# Side-chain swaps in an antibody against a DUF1450 protein

The surface this antibody covers on its target, a DUF1450 domain-containing protein from Bacillota, combines helix, strand and loop. Small hydrophobic side chains and glycines lie among aromatic rings and aspartates, with backbone groups open to hydrogen bonding.

Target sequence: MTEIKFCENNFTFGTEETMKKLKENYSNADVSVEPCLGYCGDCAVGPYALVNDEMIQADTADELYEKIKDMI

Starting antibody Fv: VH: QVQLVQSGAEVKKPGASVKVSCKASGYNITDNAIHWVRQAPGQGLEWMGWIAPRSGKTNYAQKVQGRVTMTADTSTSTAYMDLRSLRSDDTAVYYCARLRFSLGRGVWGQGTTVTVSS VL: DIVMTQTPLSLSVTPGQPASISCKSSQSLVGYGGITYLYWYLQKPGQPPQLLIYEASNRASGVPDRFSGSGSGTDFTLKISRVEAEDVGIYYCMQALEYPFTFGQGTKVEIK

Backbone model:
Amino acid sequence: MTEIKFCENNFTFGTEETMKKLKENYSNADVSVEPCLGYCGDCAVGPYALVNDEMIQADTADELYEKIKDMI
Amino acid sequence: QVQLVQSGAEVKKPGASVKVSCKASGYNITDNAIHWVRQAPGQGLEWMGWIAPRSGKTNYAQKVQGRVTMTADTSTSTAYMDLRSLRSDDTAVYYCARLRFSLGRGVWGQGTTVTVSS
Amino acid sequence: DIVMTQTPLSLSVTPGQPASISCKSSQSLVGYGGITYLYWYLQKPGQPPQLLIYEASNRASGVPDRFSGSGSGTDFTLKISRVEAEDVGIYYCMQALEYPFTFGQGTKVEIK
């Protein structure tokens, strides 16, 4: 089961919608959100998530969704 | 191409305010943060904070907390940094930047010189 | 605040010779997942800073391979294998592990 973690502080870059789309479309993925993942530098610049503890970043939240989708 | 173009040089007296603009093109300003960094004459770089234009969320360096306001107007793709109660040691070049350093990229504005003198 | 200390503060280098710049942080820059939040910037005369190295050792887009970064924890090094005229400027290390993001004092690199 693919583990996908989002930072709540990163939602300001559109990742809440990314998270919701993943939850809706991939019931076999473990999607969770945390108040802070400890990645202040990455969280301050643009959208990211952890996929099986690997940092995945993109220029946009939609691109992030596509990258994560390909890892499930 | 991603570009950040800043407003022109300013000369101010102590106690005044300055508002520097940073117009973004080549991307949607709501997708990433805009950081502000300043550089006093002959000195190093000092990070001031960031704004996320999508939500208006900000994070300010403690040293400028209470005197700075960062805003954005997404309809004009422009970020602003307003620094109040100016002092002579606020004399610096002020940069805006779209930092994507963990993607190996970054775009900086050309800088705005702010001179504070009596 | 994490203090970033660069040495030397100034270098004068004969063209074609190597250069080495040290950056030390007041605490480990290794964050979650083993990521090292250390970055190197070059500010050429009259220009804004530009990213050279990210996460201690990765070259940014378009950066020549004569630039290399190394180090872990608190001790970091930027090396230029053969200094060229276009490499003149001030080099800064920066940490982005925690707020406030902080820079070293800068190392001025000159030719001659």

All structures and outcomes here are computed predictions, not measurements. Each design is compared with the baseline, the best design so far. Antibody residues are marked heavy or light and numbered sequentially along each chain; all other numbered residues are the target's.

## Asparagine in place of light Gly31

Light Gly31, in CDR-L1, has no lasting contact with the target. The asparagine variant is predicted to bind much more strongly, and becomes the baseline. The new residue hydrogen-bonds to the Gly38 backbone and lies against Tyr39, which trades its contact with light Tyr32 for one with light Tyr37. The amide seems to secure a loop that glycine cannot reach.

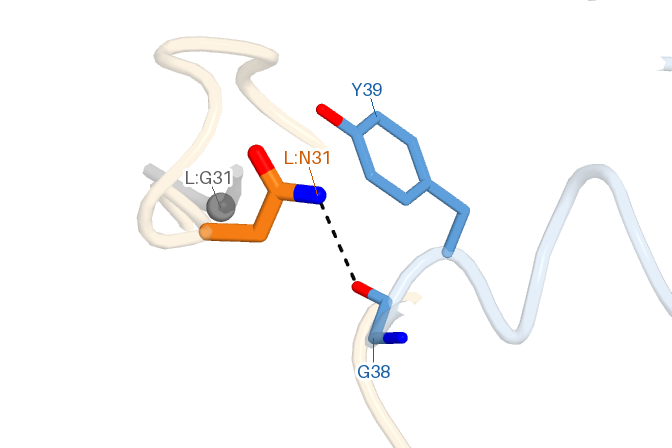
Asparagine in place of light Gly31 near Gly38 and Tyr39, with the old residue gray, the new orange and the target's blue. The close-ups each come from a single predicted structure, whose polar contacts are dashed; the text goes by what most predictions agree on, which may be fewer bonds.

## Phenylalanine in place of heavy Leu99, serine in place of heavy Phe101

In CDR-H3, heavy Leu99 grazes Val45, while heavy Phe101 covers Gly41 and Val45. With both swaps, the complex is predicted to be far less stable. The new phenylalanine still only grazes Val45, and the serine just reaches Asp59. Lost aromatic packing is a plausible cause, though the swaps cannot be judged separately.

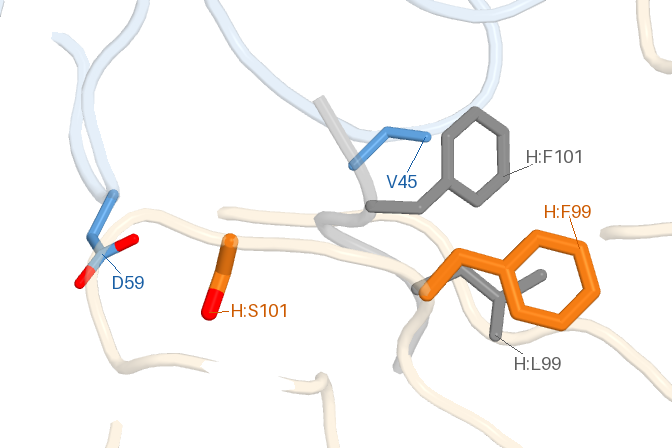
Phenylalanine at heavy 99 and serine at heavy 101 near Val45 and Asp59, with the old binder overlaid on the new pose.

## Glutamine in place of heavy Lys57, threonine in place of heavy Leu99

Heavy Lys57, in CDR-H2, hydrogen-bonds to Asn9 and rests on Thr12; heavy Leu99 skims Val45. These swaps are expected to leave the antibody much less able to bind. Glutamine hardly meets Asn9 or Thr12, and threonine stays at the margin of Val45. The missing hydrogen bonds may be responsible, but threonine could also unsettle CDR-H3.

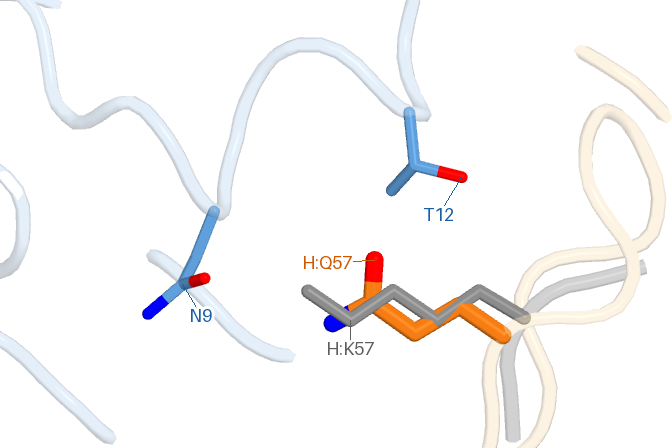
Glutamine in place of heavy Lys57, with Asn9 and Thr12.

## Alanine in place of light Ile35, arginine in place of light Tyr37

In CDR-L1, light Ile35 touches Tyr39 and Met55, while light Tyr37 lies against Tyr39, Gly41 and Asp42, hydrogen-bonding to the last. The double variant is predicted to bind far less strongly. No reliable bound arrangement emerges, so its contacts are unknown. Arginine's attraction to aspartate may be too little to repay the packing that both swaps put at risk.

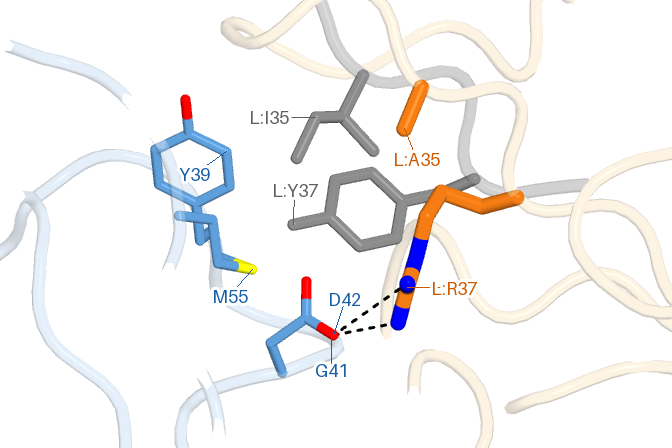
Alanine at light 35 and arginine at light 37, with Tyr39, Gly41, Asp42 and Met55.

## Glycine in place of light Ala96

Light Ala96, in CDR-L3, shares a backbone hydrogen bond with Gly41. With glycine here, the modelled complex is far less stable. The bond survives, so the contacts do not explain the result. Removing the methyl group may make the loop more flexible and costlier to hold in place.

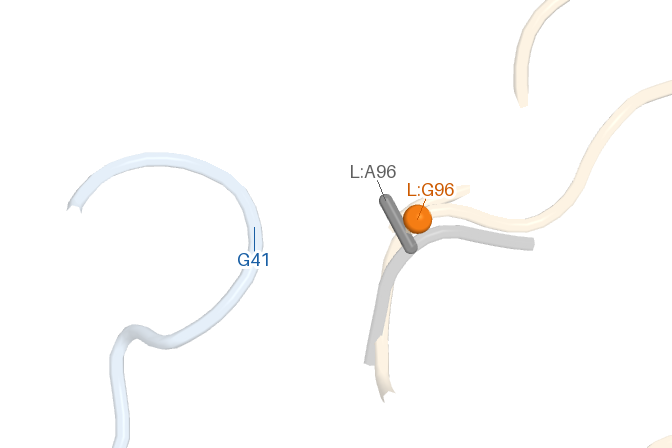
Glycine in place of light Ala96, beside Gly41.

## Tyrosine in place of light Ile35

Light Ile35 makes nonpolar contact with Tyr39 and Met55. Tyrosine is predicted to leave the antibody better able to bind, and joins the baseline. It keeps both contacts and adds a hydrogen bond to the Met55 backbone. A ring tipped with a hydroxyl appears to suit this mix of hydrophobic side chains and accessible strand backbone.

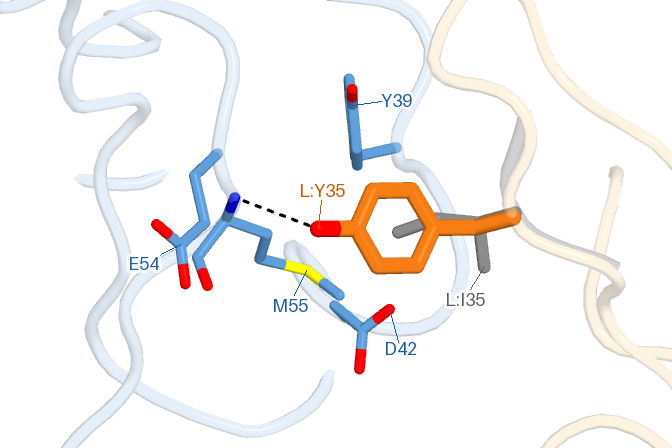
Tyrosine in place of light Ile35, among Tyr39, Asp42, Glu54 and Met55.

## Arginine in place of heavy Ser102

Heavy Ser102, in CDR-H3, hydrogen-bonds to Asp42. The arginine variant is expected to bind less strongly. It forms a salt bridge with Asp42 and reaches Met55, but heavy Phe101 leaves Gly41 and light Tyr37 leaves Tyr39. Making room for the long side chain seems to cost more than the charge pair returns.

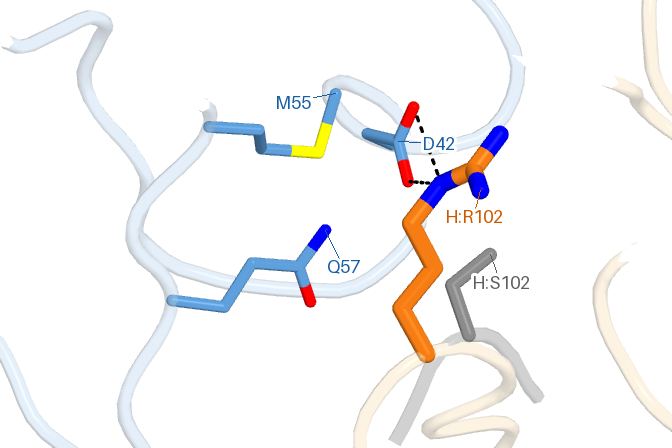
Arginine in place of heavy Ser102, with Asp42, Met55 and Gln57.

## Proline in place of light Tyr32, leucine in place of light Tyr99

Light Tyr32 now has no regular partner on the target, while light Tyr99, in CDR-L3, rests on Ala44. With both swaps, the complex is expected to be more stable, and both enter the baseline. Proline settles against Gly38, leucine only brushes Ala44, and heavy Trp50 gains contact with Phe13. Proline may stiffen CDR-L1 usefully, but either swap could account for the gain.

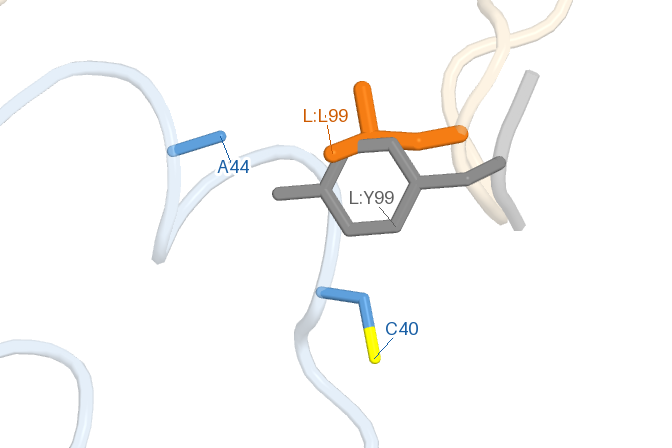
Leucine in place of light Tyr99, near Cys40 and Ala44.

## Tyrosine in place of light Phe101

Light Phe101, in CDR-L3, sits against Gly41. Tyrosine is predicted to leave the antibody about as able to bind, so the baseline stands. It adds a hydrogen bond to the Gly41 backbone, while light Ala96 loses its own and heavy Phe101 loses touch with that glycine. Gain and losses plausibly cancel.

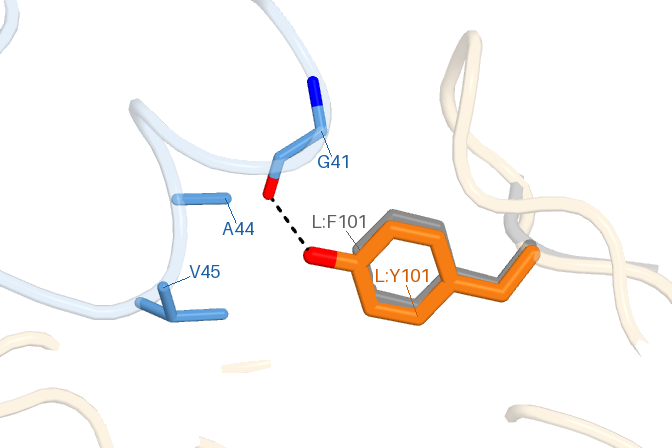
Tyrosine in place of light Phe101, with Gly41, Ala44 and Val45.

## Histidine in place of light Pro32

Light Pro32 touches Gly38. The histidine variant is expected to bind about as strongly, and proline stays. Histidine keeps that contact and hydrogen-bonds to the Leu37 backbone, but Gly41 loses its ties to light Ala96 and heavy Phe101. This again looks like an even trade.

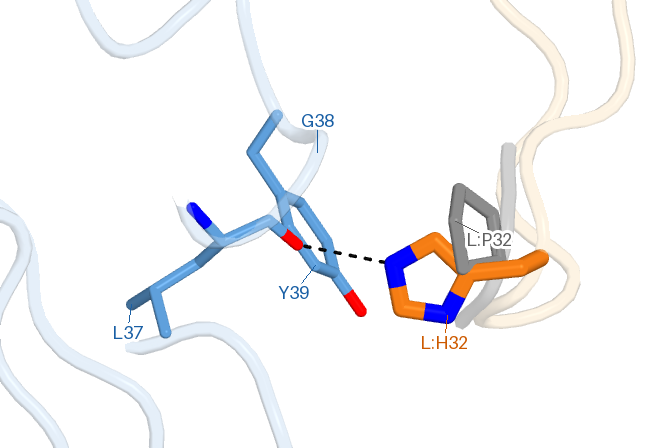
Histidine in place of light Pro32, beside Leu37, Gly38 and Tyr39.

## Histidine in place of heavy Ser102

Heavy Ser102 retains its hydrogen bond to Asp42 in the baseline. If it becomes histidine, the computed complex is far less stable. The ring lies against Met55 and Gln57, the Asp42 bond disappears, and heavy His35 loses contact with Val45. The site seems poorly suited to a bulkier residue, even a polar one.

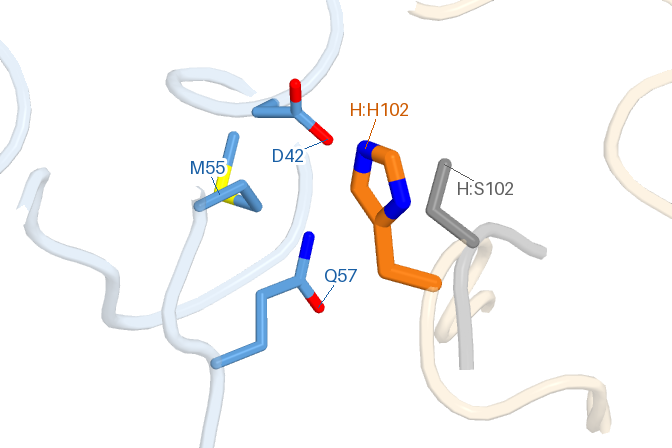
Histidine in place of heavy Ser102, with Asp42, Met55 and Gln57.

## Tyrosine in place of heavy Ala33

Heavy Ala33, in CDR-H1, nestles against Phe13 and Val45 and shares a backbone hydrogen bond with Val45. Tyrosine is expected to leave the antibody much less able to bind. The variant cannot be placed on the target with confidence. Most likely the ring does not fit where the two backbones approach so closely.

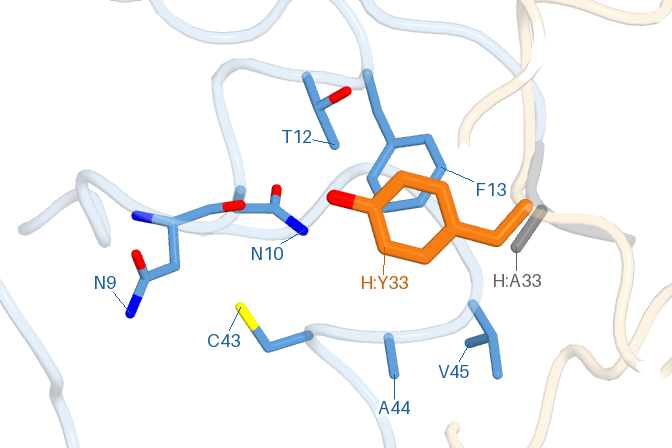
Tyrosine in place of heavy Ala33, overlaid on the earlier pose near Thr12, Phe13, Ala44 and Val45.

## Tyrosine in place of heavy Ser102, phenylalanine in place of light Tyr35

Heavy Ser102 hydrogen-bonds to Asp42; light Tyr35 touches Tyr39 and Met55 and bonds to the latter's backbone. The double variant is predicted to bind less strongly. The new tyrosine lies along Gln57, Ala58 and Asp59 and hydrogen-bonds to Lys67, while phenylalanine keeps only the packing against Met55. The added contacts apparently fail to replace those lost, though each swap's share is unclear.

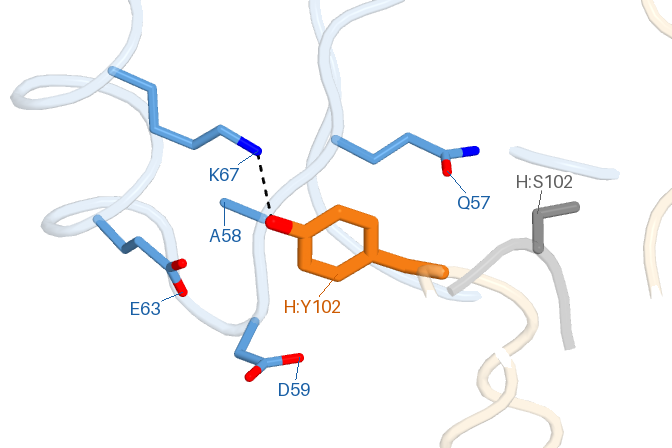
Tyrosine in place of heavy Ser102 near Gln57, Ala58, Asp59 and Lys67, with the old binder overlaid on the new pose.

## Isoleucine in place of heavy Ser55

Heavy Ser55, in CDR-H2, hydrogen-bonds to Thr12. With isoleucine, the complex is predicted to be about as stable as before, and the baseline is unchanged. Nonpolar contact with Thr12 replaces the bond. Threonine offers both a hydroxyl and a methyl group, which may let it accept either partner.

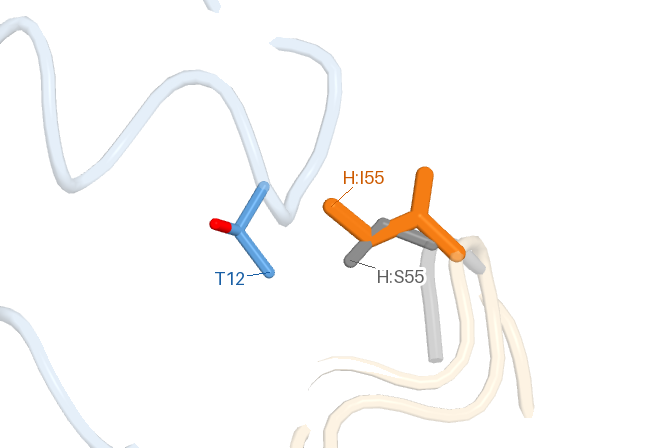
Isoleucine in place of heavy Ser55, beside Thr12.

## Phenylalanine in place of heavy Arg105

Heavy Arg105, in CDR-H3, forms a salt bridge with Asp59. Phenylalanine is predicted to leave the antibody far less able to bind. The ring finds no lasting partner, and the antibody shifts, losing hydrogen bonds from heavy Ala33 and heavy His35 to the target's backbone. The charge pair may help position the whole interface.

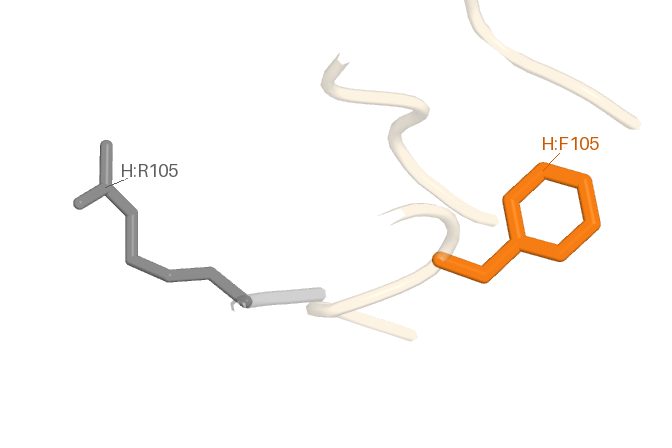
Phenylalanine in place of heavy Arg105, with the old binder overlaid on the new pose.

## Lysine in place of heavy Arg105

This swap also alters the residue paired with Asp59. The lysine variant is expected to bind about as strongly, and arginine stays. Lysine preserves the salt bridge, and the other contacts hold. Set beside phenylalanine, it suggests that positive charge matters more here than arginine's particular shape.

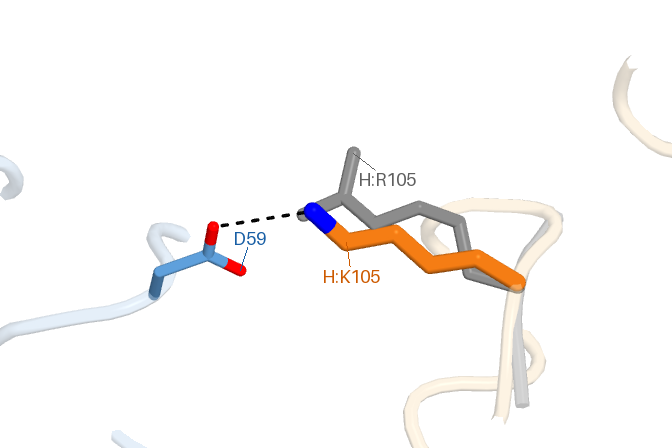
Lysine in place of heavy Arg105, beside Asp59.

## Tyrosine in place of heavy Phe101

Heavy Phe101 covers Gly41 and Val45. With tyrosine here, the complex is expected to be far less stable. The ring keeps Val45 but loses Gly41, and heavy His35, heavy Trp50 and heavy Lys57 also give up contacts. Presumably this snug, nonpolar site cannot house a hydroxyl without disturbing its surroundings.

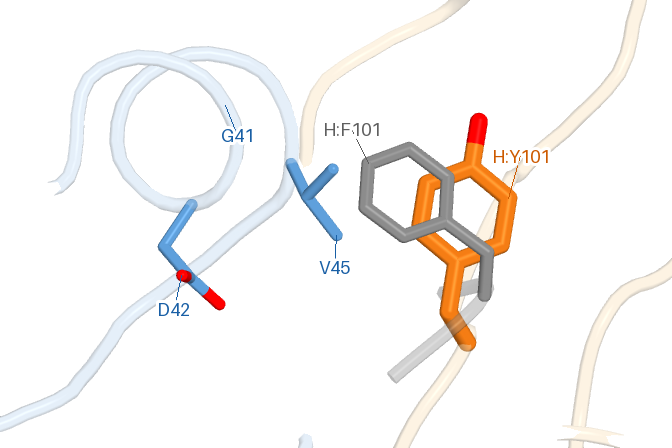
Tyrosine in place of heavy Phe101, with Gly41, Asp42 and Val45.

## The resulting antibody

The best design carries four light-chain swaps: asparagine in place of Gly31, proline in place of Tyr32, tyrosine in place of Ile35 and leucine in place of Tyr99. Its interface is modelled with confidence, and it is predicted to bind far more strongly than the starting antibody.

Final sequence: VH: QVQLVQSGAEVKKPGASVKVSCKASGYNITDNAIHWVRQAPGQGLEWMGWIAPRSGKTNYAQKVQGRVTMTADTSTSTAYMDLRSLRSDDTAVYYCARLRFSLGRGVWGQGTTVTVSS VL: DIVMTQTPLSLSVTPGQPASISCKSSQSLVNPGGYTYLYWYLQKPGQPPQLLIYEASNRASGVPDRFSGSGSGTDFTLKISRVEAEDVGIYYCMQALELPFTFGQGTKVEIK

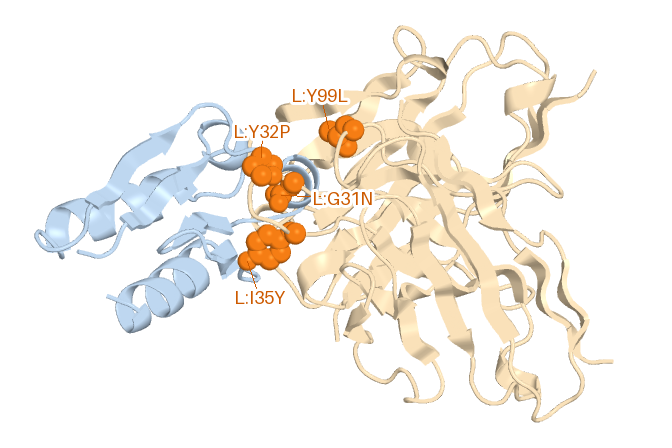
The final complex, with the target pale blue, the antibody pale orange and the changed side chains as orange spheres.

## What this target wants from a binder

Over the target's helix from Gly41 to Val45, the predictions favor a close fit: alanine at heavy 33, phenylalanine at heavy 101 and alanine rather than glycine at light 96. The aspartates call for different partners. Asp59 suits positive charge, supplied by heavy Arg98, heavy Arg100 and either arginine or lysine at heavy 105. Asp42 is well served by hydroxyls, from light Tyr37 and the compact heavy Ser102.

Around Gly38, Tyr39 and Met55, the predictions favor side chains that both pack and hydrogen-bond to backbone, as light Asn31 and light Tyr35 do. Light Pro32 and light Leu99 are favored as a pair. There is latitude for histidine at light 32, tyrosine at light 101 and isoleucine at heavy 55.

The predictions argue against bulk at heavy 33 or heavy 102, a hydroxyl on the ring at heavy 101, and an uncharged ring at heavy 105. A new hydrogen bond or salt bridge is best weighed against the contacts it displaces.